Designing a minibinder against a glucose-specific EIIA component

The target is the PTS system glucose-specific EIIA component from Bowmanella: MWDPCDLVSPLAPESSRLQLDVLAPVSGKVGLLDAVPSSAFANGLFGVGIAIDMAGHRLQAPFDGILQDHTVSGEQLRLRSKQGLELLIQLGIDSHKLMGEGFKAKLRRGQTFTQGQALMDFDLNLLKRRFGIAHCLVLTSQTSKLSGIQAHCQSMLAMQEPCMTLHFR

The starting binder has 70 residues: MDLLEGVEGMTPEEMEEFLLRLLKRFPDLSRREKIAILDEGIRKAGFSQQEMVEIFDKVLDAFDEWRRSQ

The predicted pose of the binder on its target:
Amino acid sequence: MWDPCDLVSPLAPESSRLQLDVLAPVSGKVGLLDAVPSSAFANGLFGVGIAIDMAGHRLQAPFDGILQDHTVSGEQLRLRSKQGLELLIQLGIDSHKLMGEGFKAKLRRGQTFTQGQALMDFDLNLLKRRFGIAHCLVLTSQTSKLSGIQAHCQSMLAMQEPCMTLHFR
Amino acid sequence: MDLLEGVEGMTPEEMEEFLLRLLKRFPDLSRREKIAILDEGIRKAGFSQQEMVEIFDKVLDAFDEWRRSQ
Repeated sequence: MWDPCDLVSPLAPESSRLQLDVLAPVSGKVGLLDAVPSSAFANGLFGVGIAIDMAGHRLQAPFDGILQDHTVSGEQLRLRSKQGLELLIQLGIDSHKLMGEGFKAKLRRGQTFTQGQALMDFDLNLLKRRFGIAHCLVLTSQTSKLSGIQAHCQSMLAMQEPCMTLHFR
Repeated sequence: MDLLEGVEGMTPEEMEEFLLRLLKRFPDLSRREKIAILDEGIRKAGFSQQEMVEIFDKVLDAFDEWRRSQ
């Protein structure tokens, strides 16, 4: 049985017919999921991709698309790009326990957005104070057509560089 | 497959206990095999995402701790 977490690497896959960059939606240090303090997320139960050790307080849209859903408490967003890429964005691991404290959503379910548009303002200091490290997970479950996901493991500013590149077979 | 018969209707606490006992009976399963069994069992019971994360994390942590004590 293949493991979808094996798709993610700092290196480009050998085979790549098409590439799709996903801009970093928040400033911080991009890393692999194995650094995430949750075995469920780290092992891809909710999708695969990268984790950003956040240094910013605002989540911005990585592409033009639609907000498919978000949790009432604000910590998890499901985005769909105009091209059909679906992302799950998770702000913190146990952050649902804040019951919405420190999160200020900028859009409602079903609203469209443009690249760079603010999706969520959040209190990063609250997250770090309550839970220690505060990760932004950028995950996809649409893995069947991918040859790999290249993680760009470096510190970066939101919207300046891709945090990951999807490589299609 | 037979290993996961009857998990429907378990509470999170029952699932945690059940899966931990199951992993202890087969301590030489590969990482991939352990993850697959946990994922299948937890999803079969229909827990919320938050419950799934908690169950998965608690079971793996408890198993790793038990394994180190052997």

The site centres on the target's Ala40, Phe41, Leu45 and Phe46, bordered by polar Ser38, Ser39 and Asn43. The binder's third helix lies across this patch and reaches the target's Gln76 and His96, while its second helix meets the acidic N-terminal segment. All structures and binding effects here are computed predictions, not measurements. Substitutions are always in the binder, and each candidate is built from the running best and compared with it.

1. What happens if we change aspartate 57 to tyrosine? This third-helix aspartate hydrogen-bonds to the target's Ser38 and the backbone of Ser39 and Ala40. The candidate ranks far worse, with no reliable binding pose. A bulky ring probably cannot replace a small carboxylate nestled against the start of a target helix.

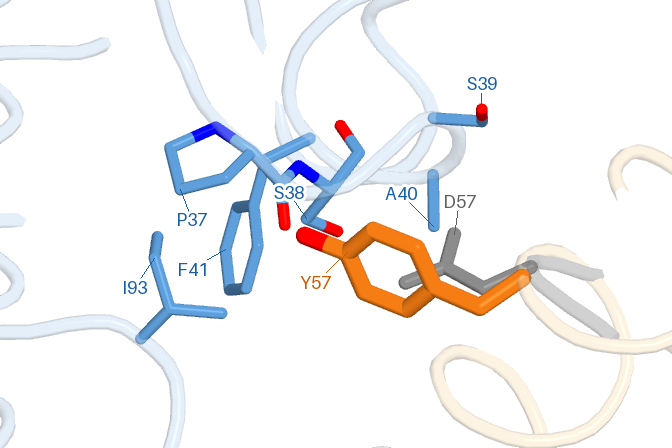
Aspartate 57 to tyrosine, overlaid on the earlier pose, with the old side chain gray, the new one orange and target residues including Ser38, Ser39 and Ala40 blue. In every panel, a dashed line is a polar contact in that particular model; a bond that most other predictions lack is treated as absent in the text.

2. What about leucine 60 to tryptophan, one turn along, where the leucine only grazes the target's Ser39 and Asn43? Predicted binding is far stronger, and this becomes the running best. The indole rests against both residues, probably covering surface that leucine could scarcely reach. The binder's Asp61 also gains a hydrogen bond to target Ser39.

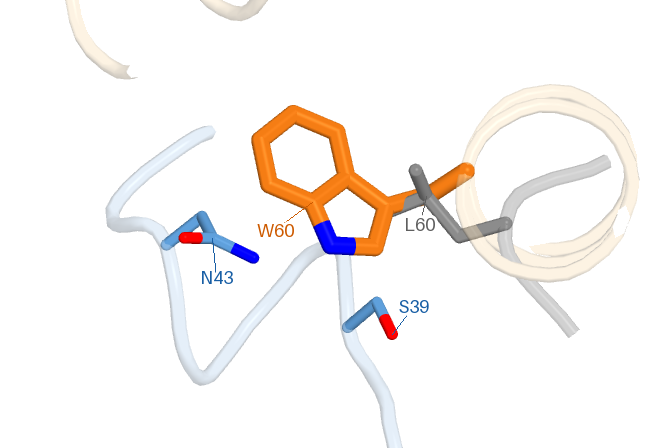
Leucine 60 to tryptophan, beside target Ser39 and Asn43.

3. How does aspartate 57 to glycine fare, at the position bonded to the target's Ser38, Ser39 and Ala40? It ranks worse. Glycine hardly reaches Ser39, and the missing hydrogen bonds are the likely cost, perhaps along with a less stable helix.

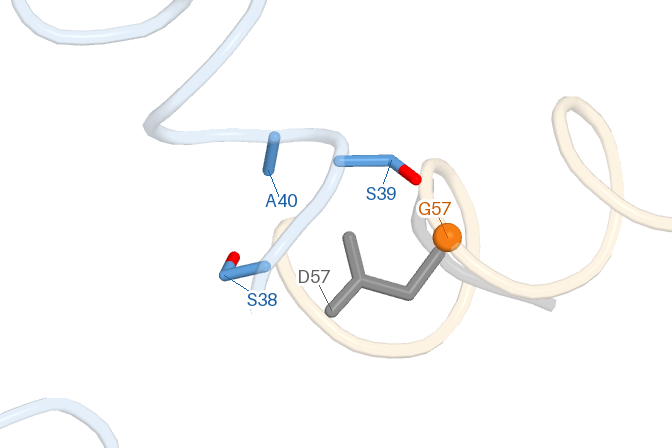
Aspartate 57 to glycine, with target Ser38, Ser39 and Ala40.

4. What follows from changing glutamine 49 to lysine? This third-helix glutamine lies against the target's Phe46 and hydrogen-bonds to Gln76. Predicted binding is far weaker. Lysine keeps both interactions, so the contacts do not explain the loss, though repulsion from the target's nearby Arg78 is possible.

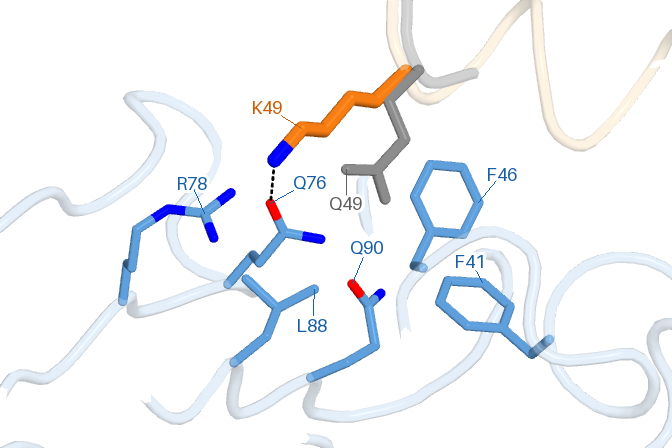
Glutamine 49 to lysine, near target Phe46, Gln76 and Arg78.

5. With the binder's Trp60 in place, what does aspartate 57 to tyrosine do? The aspartate still holds the target's Ser38, Ser39 and Ala40. Again the candidate ranks far worse and cannot be placed with confidence. The tryptophan's extra packing apparently cannot compensate.

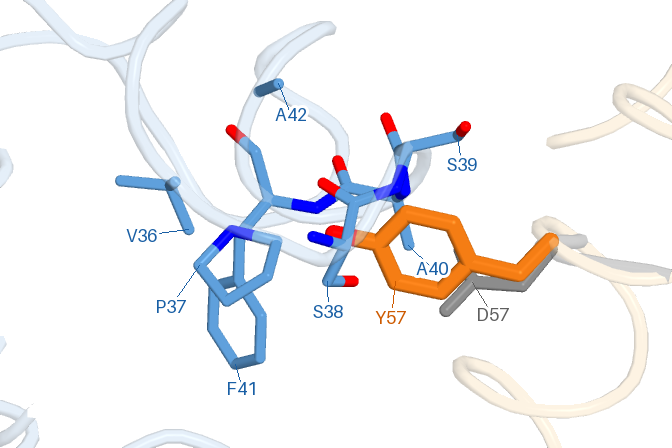
Aspartate 57 to tyrosine, overlaid on the earlier pose beside target Val36 through Ala42.

6. Suppose we combine glutamate 13 to lysine with valine 53 to glutamine? The first-helix glutamate has no lasting target contact, while the third-helix valine sits against the target's Ala40, Phe41 and Phe46. The pair ranks better and is carried forward. Glutamine keeps that packing and adds hydrogen bonds to the target's Asp94 and the backbone of Ile93. Lysine stays clear of the target, but the two effects are not separated.

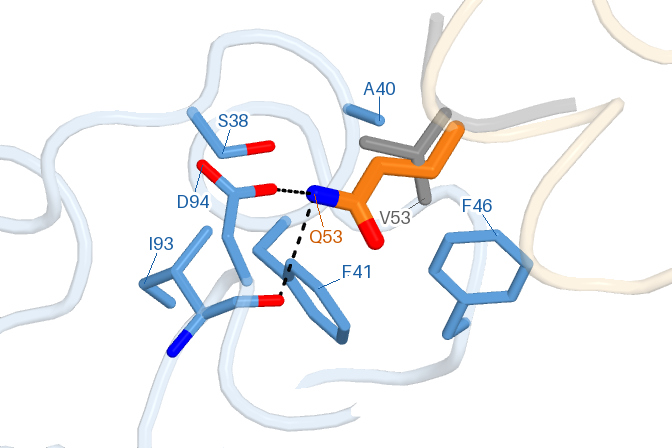
Valine 53 to glutamine, among target Phe41, Phe46, Ile93 and Asp94.

7. On the second helix, what comes of isoleucine 35 to valine with aspartate 39 to arginine? The old residues touch the target's Asn43 and Leu45, respectively. Predicted binding is stronger, and both join the running best. Valine makes only glancing contact, while arginine lies along Leu45 and hydrogen-bonds to the backbone of Gly44 and Leu45. The binder's Arg43 gives up its own bond there. The new arginine's reach toward backbone carbonyls may help, although neither substitution is tested alone.

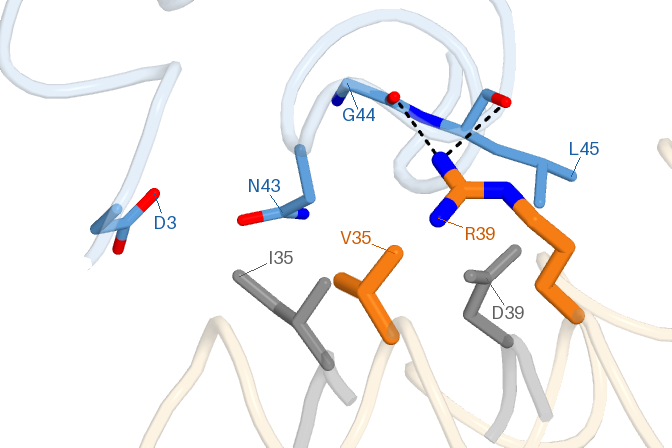
Isoleucine 35 to valine and aspartate 39 to arginine, with target Asn43, Gly44 and Leu45.

8. What would you expect from arginine 31 to lysine, phenylalanine 56 to methionine and aspartate 57 to glutamate? The arginine forms salt bridges with the target's Asp3 and Asp6, the phenylalanine covers Ser39, Ala40, Asn43 and Leu45, and the aspartate bonds to Ser38 through Ala40. The candidate ranks far worse and has no dependable pose. Every charge is preserved, which suggests that shape and length matter, but no single substitution can be blamed.

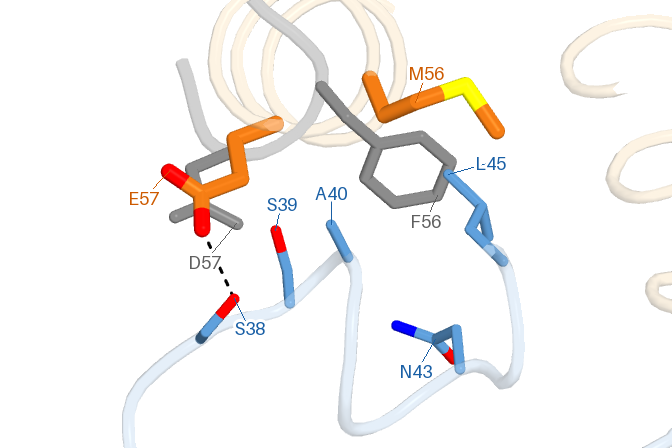
Phenylalanine 56 to methionine and aspartate 57 to glutamate, near target Ser38, Ala40 and Leu45.

9. How about glutamine 49 to asparagine? The glutamine now touches the target's Phe46 and hydrogen-bonds to Gln76 and Arg78. Predicted binding is about the same, so the running best stands. The shorter amide keeps Phe46 and Gln76, suggesting that the bond to Arg78 is dispensable.

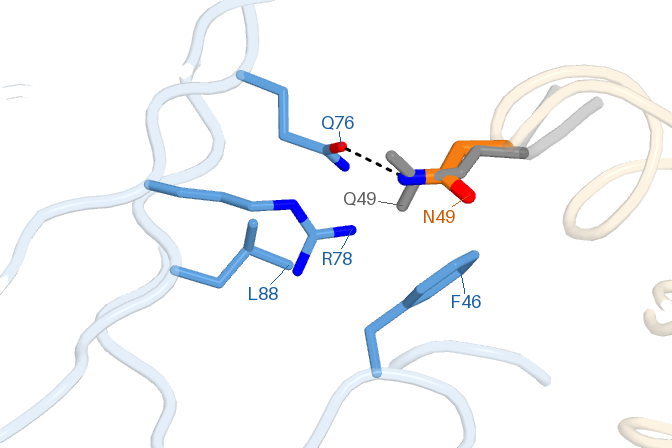
Glutamine 49 to asparagine, with target Phe46, Gln76 and Arg78.

10. And if glutamine 49 to asparagine comes with arginine 32 to alanine and glutamine 50 to serine? Position 49 has the same partners as before, the arginine touches the target's Asp3, and glutamine 50 meets its His96. This candidate ranks better, and all three substitutions are kept. Alanine contacts the target's Met1 and Asp3, serine retains His96, and asparagine both packs against and bonds to Gln76. Smaller side chains may let the helices settle more snugly, though asparagine alone makes little difference.

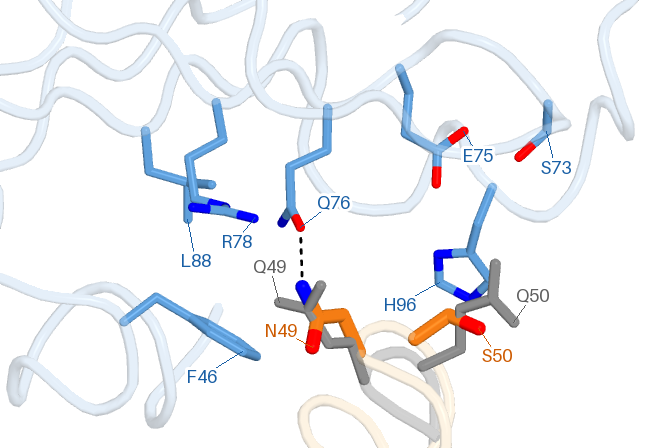
Glutamine 49 to asparagine and glutamine 50 to serine, near target Phe46, Gln76 and His96.

11. What is the effect of glutamate 54 to isoleucine, where the glutamate leans on and hydrogen-bonds to the target's His96? The ranking is essentially unchanged, and glutamate stays. Isoleucine only brushes the histidine, so that bond probably contributes little.

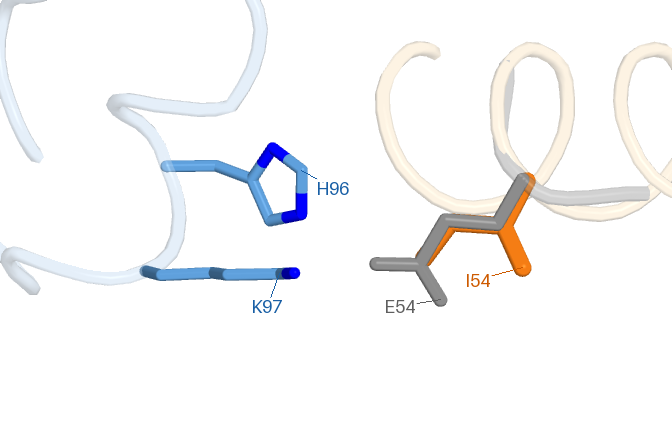
Glutamate 54 to isoleucine, beside target His96 and Lys97.

12. Where do valine 35 to serine and asparagine 49 to aspartate take us? The valine skims the target's Asn43 through Leu45, and the asparagine meets Phe46 and Gln76. The pair is predicted to weaken binding. Serine contacts Asn43 and aspartate gains a salt bridge to target Arg78, but the binder's Arg31 and Ala32 lose some packing. Those losses, or the cost of stripping water from a charge beside Phe46, may outweigh the bridge.

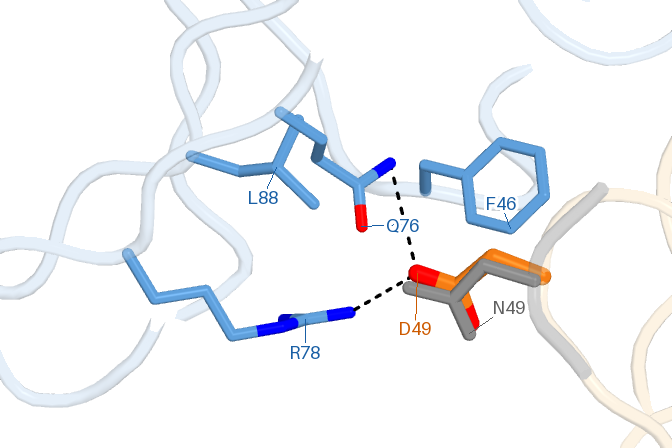
Asparagine 49 to aspartate, with target Phe46, Gln76 and Arg78.

13. What does glutamine 53 to glutamate do? The glutamine rests on the target's Ala40, Phe41 and Phe46 and bonds to Ile93 and Asp94. Predicted binding holds roughly level, and the substitution is not kept. Glutamate retains both aromatic contacts and bonds to the backbone of Asp94, perhaps offsetting the like charge of that residue's side chain.

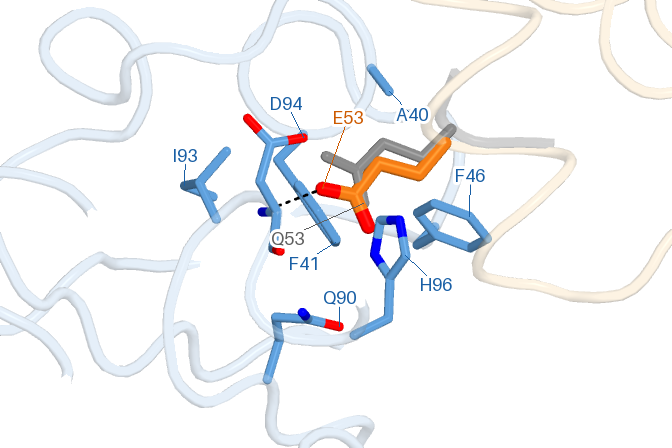
Glutamine 53 to glutamate, among target Phe41, Phe46 and Asp94.

14. How do alanine 32 to arginine, serine 50 to glutamine and aspartate 57 to phenylalanine fare together? On the target, the alanine touches Met1 and Asp3, the serine His96, and the aspartate Ser38 through Ala40. The candidate ranks far worse, with no convincing pose. Since the first two substitutions restore earlier residues, suspicion falls on the ring at 57, as with tyrosine, though it is not isolated here.

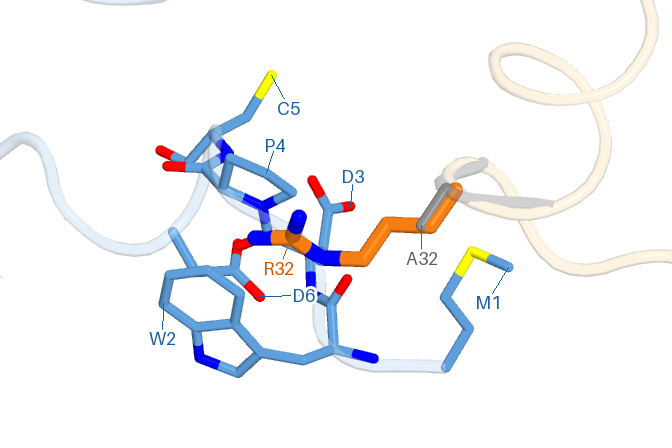
Alanine 32 to arginine, overlaid on the earlier pose beside target Met1 through Asp6.

15. What of valine 35 to aspartate with glutamine 53 to glycine? The valine lies lightly by the target's Asn43 through Leu45, while the glutamine spans its phenylalanines and Asp94. Predicted binding is far weaker, and the pose is uncertain. Glycine presumably removes central packing, and aspartate may put an unpaired charge near Leu45; either could be responsible.

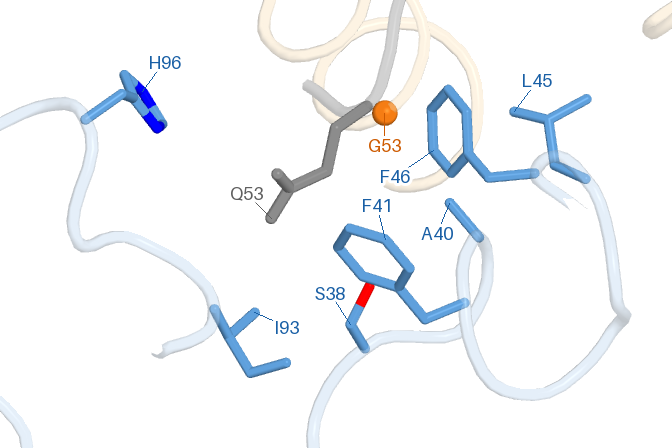
Glutamine 53 to glycine, with target Ala40, Phe41, Phe46 and Ile93.

16. What if we change methionine 52 to tyrosine, glutamine 53 to asparagine and aspartate 57 to arginine? The methionine covers the target's Leu45 and Phe46, the glutamine reaches from Phe41 to Asp94, and the aspartate holds Ser38 through Ala40. The combination ranks far worse, and no trustworthy complex emerges. Arginine probably suits backbone NH groups poorly, though the other substitutions may also disturb packing.

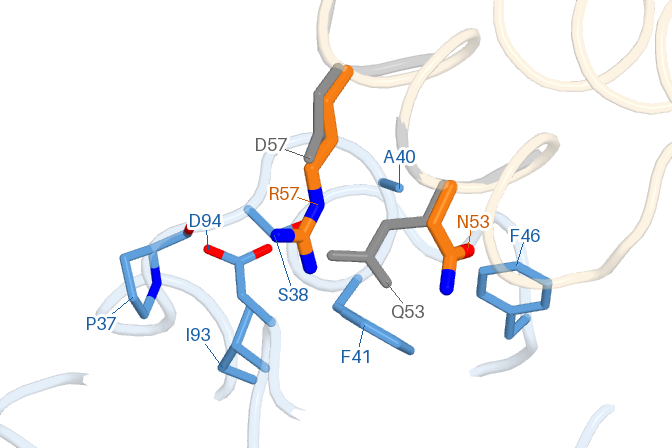
Glutamine 53 to asparagine and aspartate 57 to arginine, overlaid on the earlier pose near target Ser38, Phe41 and Asp94.

17. What results from phenylalanine 56 to histidine with aspartate 57 to glutamate? The ring covers the target's Ser39, Ala40, Asn43 and Leu45, next to the aspartate's backbone bonds. The candidate ranks worse. Histidine keeps most of the packing and bonds to Asn43. Glutamate keeps Ser38 but loses the backbone bonds and approaches the target's negative Asp94. Its extra length may be the trouble, although the more polar ring could share the blame.

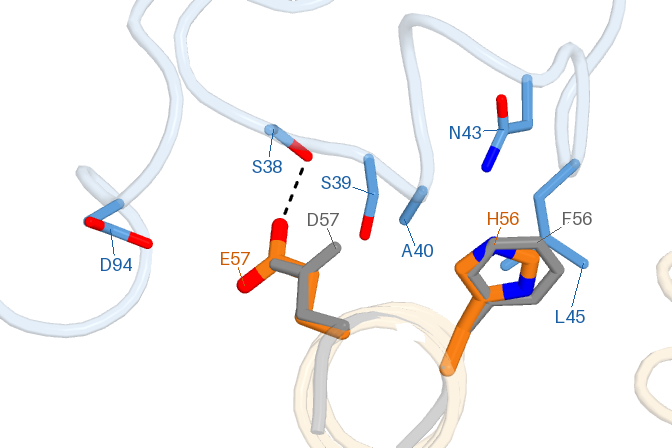
Phenylalanine 56 to histidine and aspartate 57 to glutamate, with target Ser38, Asn43, Leu45 and Asp94.

The best design overall is candidate 10, which also carries the substitutions from candidates 2, 6 and 7. It ranks far better than the start and has a confidently predicted interface: MDLLEGVEGMTPKEMEEFLLRLLKRFPDLSRAEKVAILREGIRKAGFSNSEMQEIFDKVWDAFDEWRRSQ

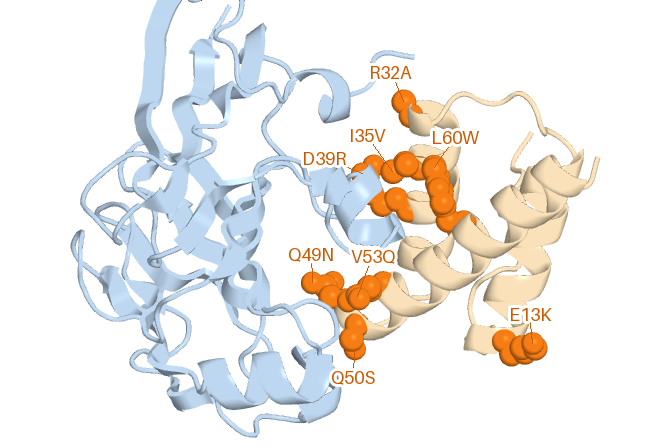
The final complex, with the target pale blue, the binder pale orange and side chains that differ from the start as orange spheres.

So what does this target want? The predictions favor aspartate at binder position 57, accepting hydrogen bonds from the target's Ser38 through Ala40, and tryptophan at 60 over its Ser39 and Asn43. The binder's Met52 and Phe56 cover the hydrophobic patch, though neither is tested alone. Position 53 suits glutamine or glutamate, which pack on the target's phenylalanines and reach Asp94, and 49 suits a neutral amide. The favored design also has arginine at 31 facing the acidic N-terminus, arginine at 39 on the target's backbone, and small residues at 32 and 50, all supported only in combinations.

The predictions argue against replacing the binder's Asp57, especially with an aromatic ring, and against lysine at 49. Less certainly, they disfavor glycine at 53, aspartate at 49 and polar residues at 35.